The target was an Fe(2+)-trafficking protein from Gemmatimonadota: MSTPFTCQRCGKSGGGRVERPPFPHELGRRIIEEICSICWEDWKRRQMLLINHFGLRMHDPAARDFLYKEVRRYLFAEGGSPTSIDPSQEGSVSWPQS

The starting binder was an antibody Fv, its heavy (HC) and light (LC) chains each numbered sequentially: VH: QVQLQESGAELVRPGASVKLSCKASGYTFTSHSMNWVKQRPGQGLEWIGNIYPGNGNTNYNQKFKDKATLTVDKSSNTAYIQLSSPTSEDSAVYYCTRLYLEEDYWGQGTTLTVSA VL: DIQLTQSPALMSASPGEKVTMTCSASSSVFLIYWYQQKPRSSPKPWIYLADDLASGVPARFSGSGSGTSYSLTISSMEAEDAATYYCQQLLDYPRTFGGGTKLELK

Residues without an HC or LC label are the target's. The Fv sat on a helical face presenting Lys44, Arg45, Gln47, Met48, Leu49 and Asn52. LC CDR3 met the loop from Gly55 to His59, and the HC met another from Pro87 to Gly91. Every structure and outcome here was computed, and none was measured in a laboratory.

Trial 1 was HC Ser31→Asp + HC Tyr100→Leu. The serine hydrogen-bonded to the backbones of Ser88 and Glu90, while the tyrosine packed on Leu49 and Glu90 and bonded to the Pro87 backbone. When introduced, the pair impaired predicted binding relative to the incumbent, the best design so far. No reliable pose emerged, and either mutation could have loosened the hold on the Glu90 loop.

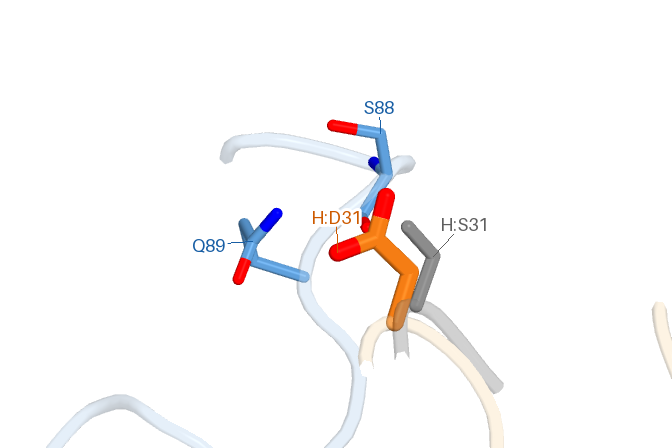
HC Ser31→Asp is overlaid on the incumbent's pose near Ser88 and Gln89, with the old side chain gray, the new one orange and target residues blue. Only one of the repeated predictions is pictured each time, with dashes for its possible hydrogen bonds; only those that persist from model to model count as bonds in the text.

Trial 2, HC Asn55→Asp, changed a CDR2 residue that only grazed Gly91. Against the target, the variant was predicted to perform worse than the incumbent. Its placement was uncertain, and so faint a contact explained little, though repulsion from Glu90 was possible.

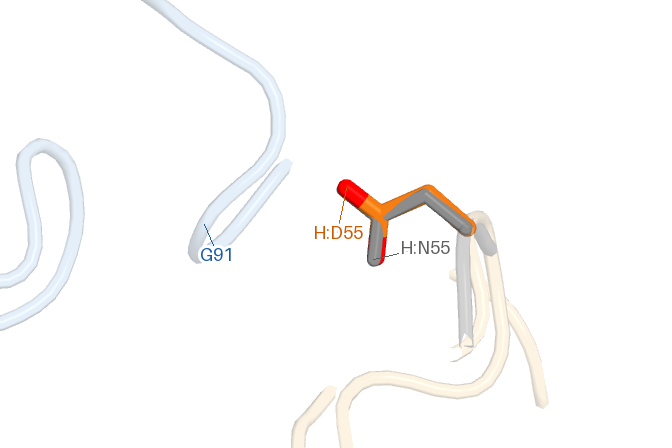
HC Asn55→Asp is overlaid on the incumbent's pose beside Gly91.

Trial 3, HC Ser31→Pro, returned to the serine bonded to Ser88 and Glu90. In silico, affinity declined, and the pose was unresolved. Proline lacks a hydroxyl and restricts the backbone, which may have disturbed CDR1's pairing with the target loop.

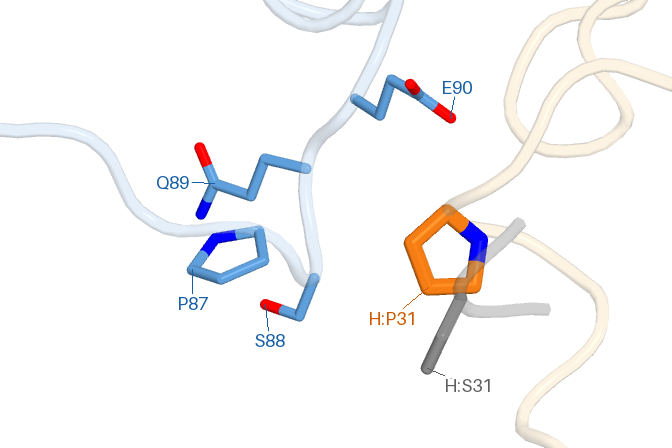
HC Ser31→Pro is shown with Pro87, Ser88, Gln89 and Glu90.

Trial 4 was LC Asp92→Glu + LC Arg95→His. The aspartate hydrogen-bonded to the Met58 backbone and to His59, and the arginine to Asn52. Once both were introduced, the modelled interaction weakened, leaving no dependable pose. Glutamate is longer than aspartate and histidine shorter than arginine, so either might have missed its partner.

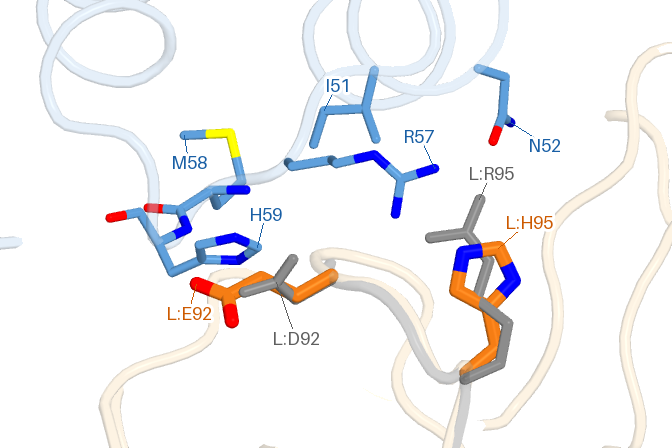
LC Asp92→Glu + LC Arg95→His is overlaid on the incumbent's pose near Asn52, Met58 and His59.

Trial 5 was LC Phe30→Ser + LC Asp92→Pro, replacing a ring on Phe23 and Gln47 along with the aspartate at Met58 and His59. This combination tended to worsen predicted binding. No trustworthy pose apportioned the loss, but proline could not have supplied the aspartate's side-chain hydrogen bonds.

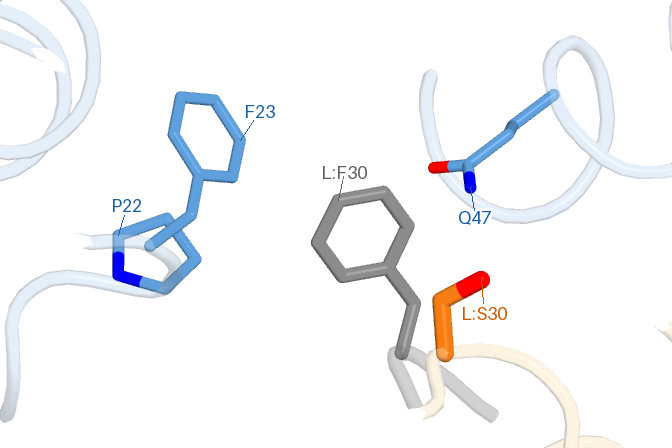
LC Phe30→Ser is overlaid on the incumbent's pose near Pro22, Phe23 and Gln47.

Trial 6 was HC Tyr52→Asp + LC Phe30→Ile. The tyrosine lay against Glu90 and Gly91, the phenylalanine against Phe23 and Gln47. In this variant, the computed interaction was weakened and the pose was indefinite. Trading a ring for an acid beside Glu90 was a plausible cause, but was not tested alone.

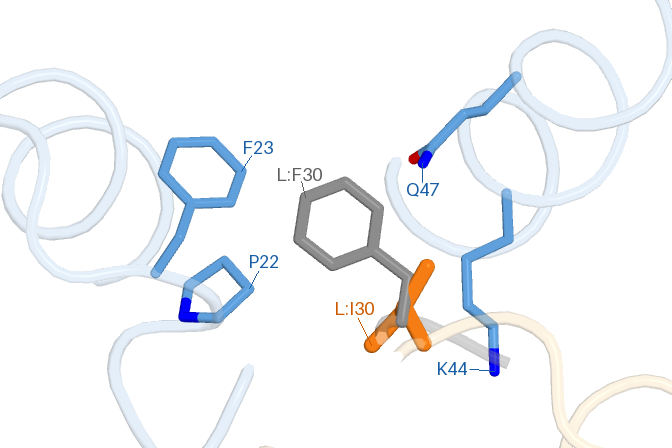
LC Phe30→Ile is overlaid on the incumbent's pose near Phe23, Lys44 and Gln47.

Trial 7 was HC Leu99→Ile + LC Leu91→Gln. The first leucine brushed Glu90, and the second packed on Met58. When introduced, the pair had little effect on predicted binding, and the incumbent stayed. The isoleucine grazed Met48, Asn52 and Glu90, and the glutamine Gln47, Ile51 and Met58. LC Tyr33 gained packing on Met48 while LC Asp92 lost its bond to the His59 backbone, so gains and losses may have cancelled.

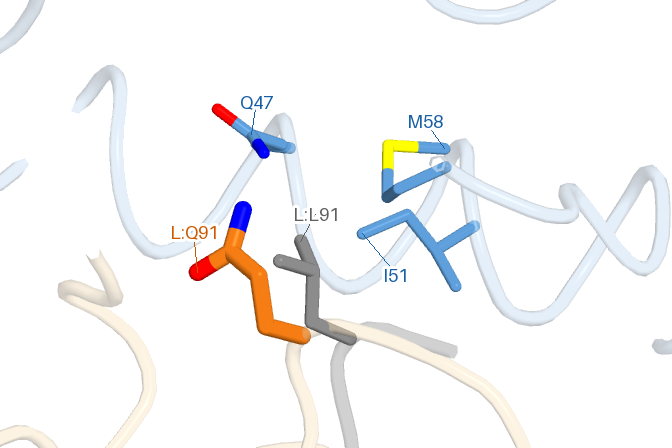
LC Leu91→Gln is shown with Gln47, Ile51 and Met58.

Trial 8, LC Asp92→Tyr, changed only the aspartate bonded to Met58 and His59. The variant was predicted to perform worse than the incumbent and had no credible pose. This isolated loss suggested that the loop suited a short hydrogen-bond acceptor, consistent with the glutamate and proline variants.

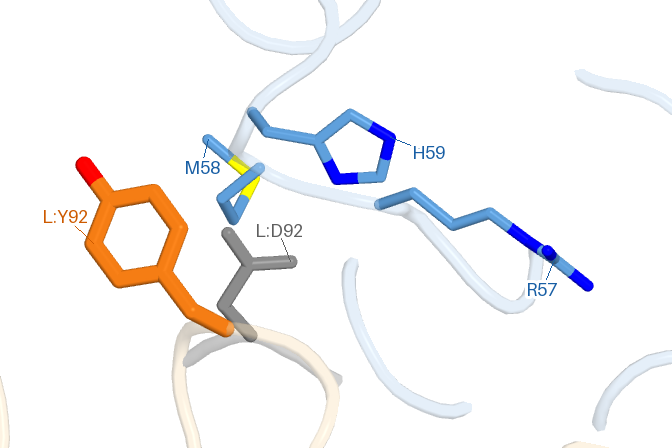
LC Asp92→Tyr is shown with Arg57, Met58 and His59.

Trial 9, LC Tyr93→Ser, replaced the ring resting on Gly55 and Arg57. In silico, affinity declined, and the Fv could not be placed with confidence. Serine was probably too small to cover the exposed glycine backbone and the arginine's long side chain.

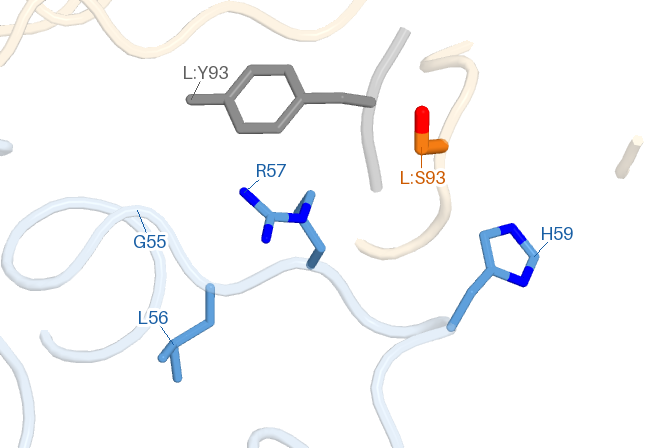
LC Tyr93→Ser is shown with Gly55, Leu56, Arg57 and His59.

Trial 10 was HC Tyr100→Phe + LC Leu31→Ile. The tyrosine touched Leu49, Pro87 and Glu90, and the leucine packed on Lys44 and Met48. Once both were introduced, the modelled interaction weakened, with no firm pose. The missing hydroxyl or isoleucine's earlier branching could have been responsible.

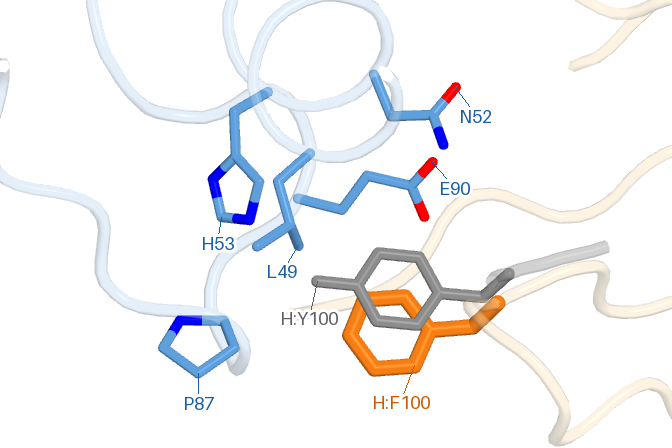
HC Tyr100→Phe is overlaid on the incumbent's pose near Leu49, Pro87 and Glu90.

Trial 11 was HC His32→Tyr, at a residue in light contact with Pro87 and Glu90. It tended to worsen predicted binding. The pose was unreliable, so crowding by the larger ring remained a guess.

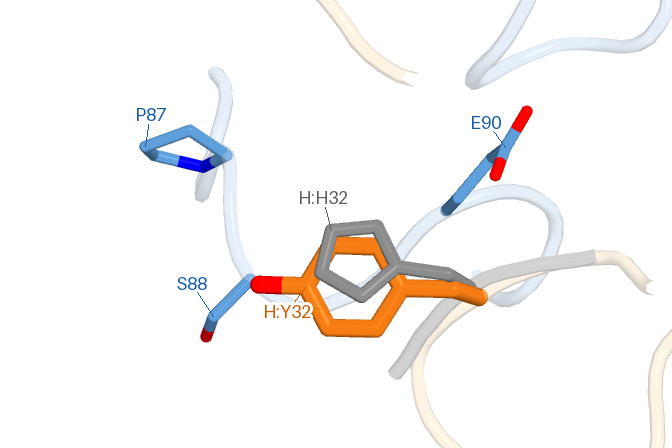
HC His32→Tyr is overlaid on the incumbent's pose near Pro87, Ser88 and Glu90.

Trial 12 was LC Leu31→Phe + LC Asp92→Arg, altering the leucine on Lys44 and Met48 and the aspartate at Met58 and His59. In this variant, the computed interaction was weakened, and no convincing pose formed. Arginine was the likelier cause, since it replaced an acceptor with a long positive side chain near Arg57 and His59.

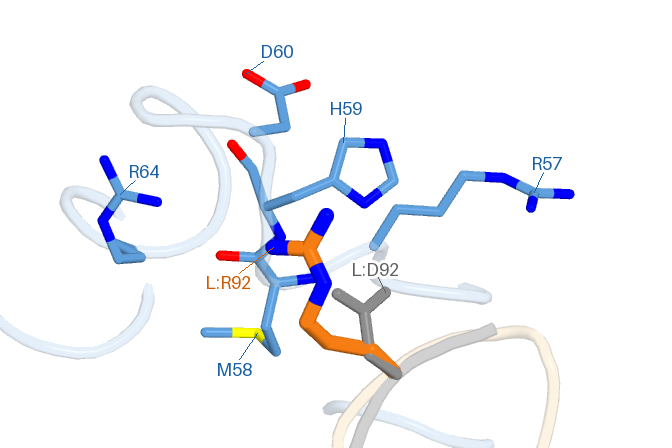
LC Asp92→Arg is overlaid on the incumbent's pose near Arg57, Met58 and His59.

Trial 13 was HC Leu101→Ile + LC Leu31→Phe. The HC leucine packed on Met48 and Leu49, the LC leucine on Lys44 and Met48. When introduced, the pair improved predicted binding and was carried forward. Both positions kept their contacts, with the isoleucine adding Arg45 and the phenylalanine Trp40 and Gln47. LC Phe30 also reached Met58 and Leu67. Broader nonpolar coverage apparently outweighed the loss of LC Leu90's packing on Met48 and of the hydrogen bonds from LC Asp92 to Met58 and LC Arg95 to Asn52. Neither mutation earned sole credit, but the result pointed further toward arginine as the problem in trial 12.

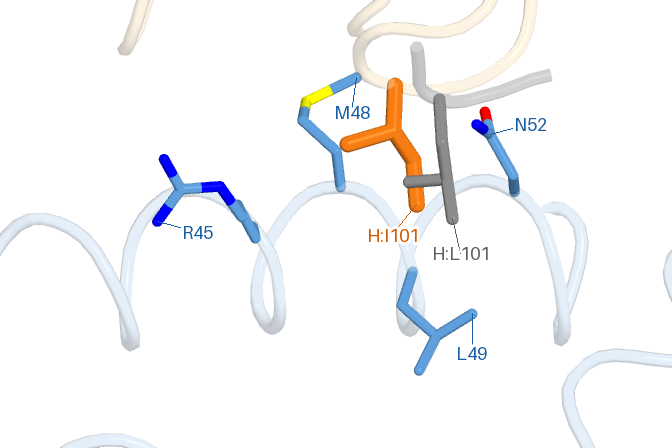
HC Leu101→Ile is shown with Arg45, Met48, Leu49 and Asn52.

Trial 14, LC Leu91→Phe, changed a residue that now both packed on Met58 and paired with its backbone. The variant was predicted to perform better than the incumbent and replaced it. The ring kept the packing without the backbone bond, and the contacts lost in trial 13 returned, though LC Phe30 left Met58. Aromatic rings pack well against methionine, and this one may have reseated LC CDR3.

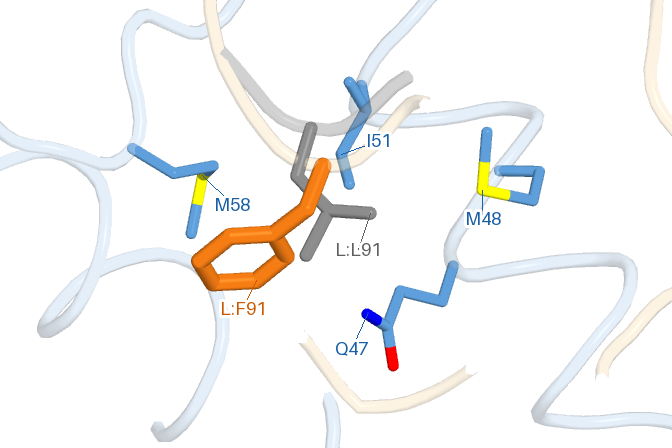
LC Leu91→Phe is shown with Gln47, Met48, Ile51 and Met58.

Trial 15 was HC Ser33→Asp + LC Phe30→Asp. The serine's backbone bonded to Glu90, and the phenylalanine packed on Phe23, Gln47 and Leu67. In silico, affinity improved, and both mutations were kept. The pose shifted. HC Asp33 paired with the Glu90 backbone, packed on Gly91 and hydrogen-bonded to Ser92, while LC Asp30 lay against Lys44 and bonded to Gln47. HC His32 gained a bond to Glu90, and HC Tyr52 moved from Glu90 to Ser92. The new polar pairings probably repaid the lost packing, though their shares were unknown. The ring at LC 30 was thus dispensable here, despite the losses in trials 5 and 6.

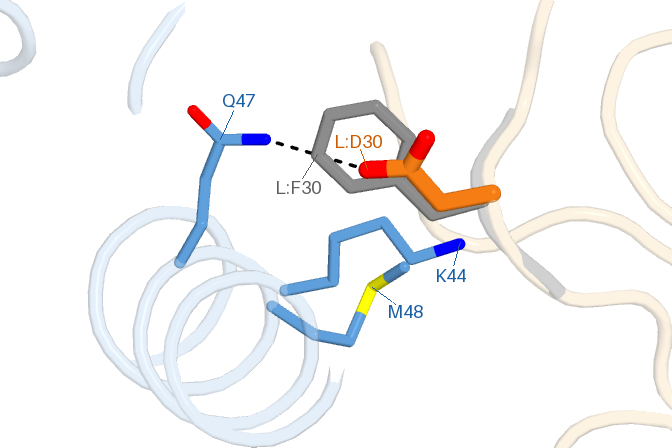
LC Phe30→Asp is shown with Lys44, Gln47 and Met48, with the old binder overlaid on the new pose.

Trial 16 was HC Ser31→Lys + HC Leu99→Gly. The serine paired with the Glu90 backbone, and the leucine had no steady target contact. Once both were introduced, the modelled interaction weakened sharply, and the incumbent stayed. The lysine kept the backbone bond and added contacts with Ser88 and Gln89, the glycine grazed Glu90, and LC Phe91 lost packing on Met48. These changes hardly explained so large a drop. Glycine may have removed internal support for HC CDR3, but was not tested alone.

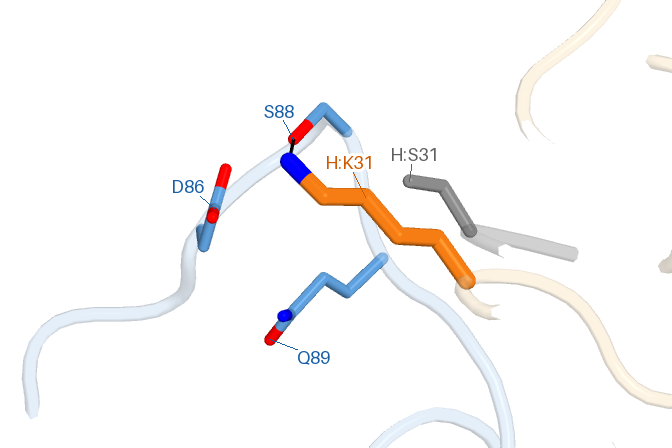
HC Ser31→Lys is shown with Asp86, Ser88 and Gln89.

The best design came from trial 15, with far better predicted binding than the start and a confidently modelled interface. It carried HC Ser33→Asp + HC Leu101→Ile + LC Phe30→Asp + LC Leu31→Phe + LC Leu91→Phe: VH: QVQLQESGAELVRPGASVKLSCKASGYTFTSHDMNWVKQRPGQGLEWIGNIYPGNGNTNYNQKFKDKATLTVDKSSNTAYIQLSSPTSEDSAVYYCTRLYIEEDYWGQGTTLTVSA VL: DIQLTQSPALMSASPGEKVTMTCSASSSVDFIYWYQQKPRSSPKPWIYLADDLASGVPARFSGSGSGTSYSLTISSMEAEDAATYYCQQLFDYPRTFGGGTKLELK

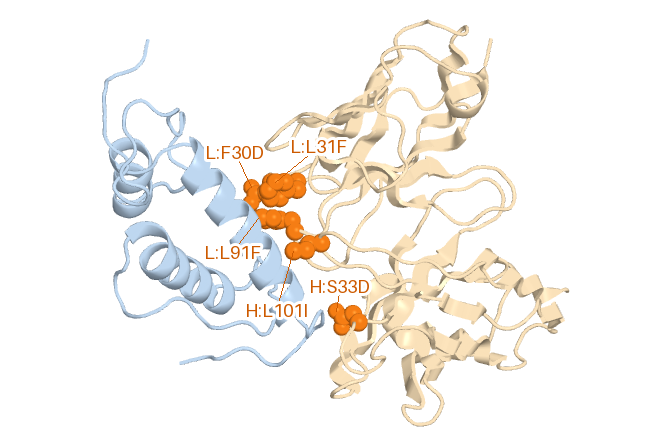
The final complex shows the target in pale blue and the binder in pale orange, with mutated side chains as orange spheres.

Overall, the predictions favored a nonpolar center with polar edges. HC Ile101, LC Phe31 and LC Phe91 surrounded Met48, with the last also reaching Ile51 and Met58, and HC Tyr100 covered Leu49. Acids at LC 30 and LC 52 met Lys44 and Arg45, and LC Arg95 bonded to Asn52. The Gly55 to His59 loop favored a short acceptor at LC 92 and an aromatic ring at LC 93. The loop from Glu90 to Val93 was held by HC Ser31, HC His32, HC Asp33 and HC Tyr52, with HC Arg98 forming a salt bridge to Glu90.

The single mutations argued against proline at HC 31, tyrosine at HC 32 or LC 92, aspartate at HC 55 and serine at LC 93. On evidence from pairs only, the predictions also disfavored other replacements of LC Asp92, replacing HC Tyr52 or HC Tyr100, and combining lysine at HC 31 with glycine at HC 99.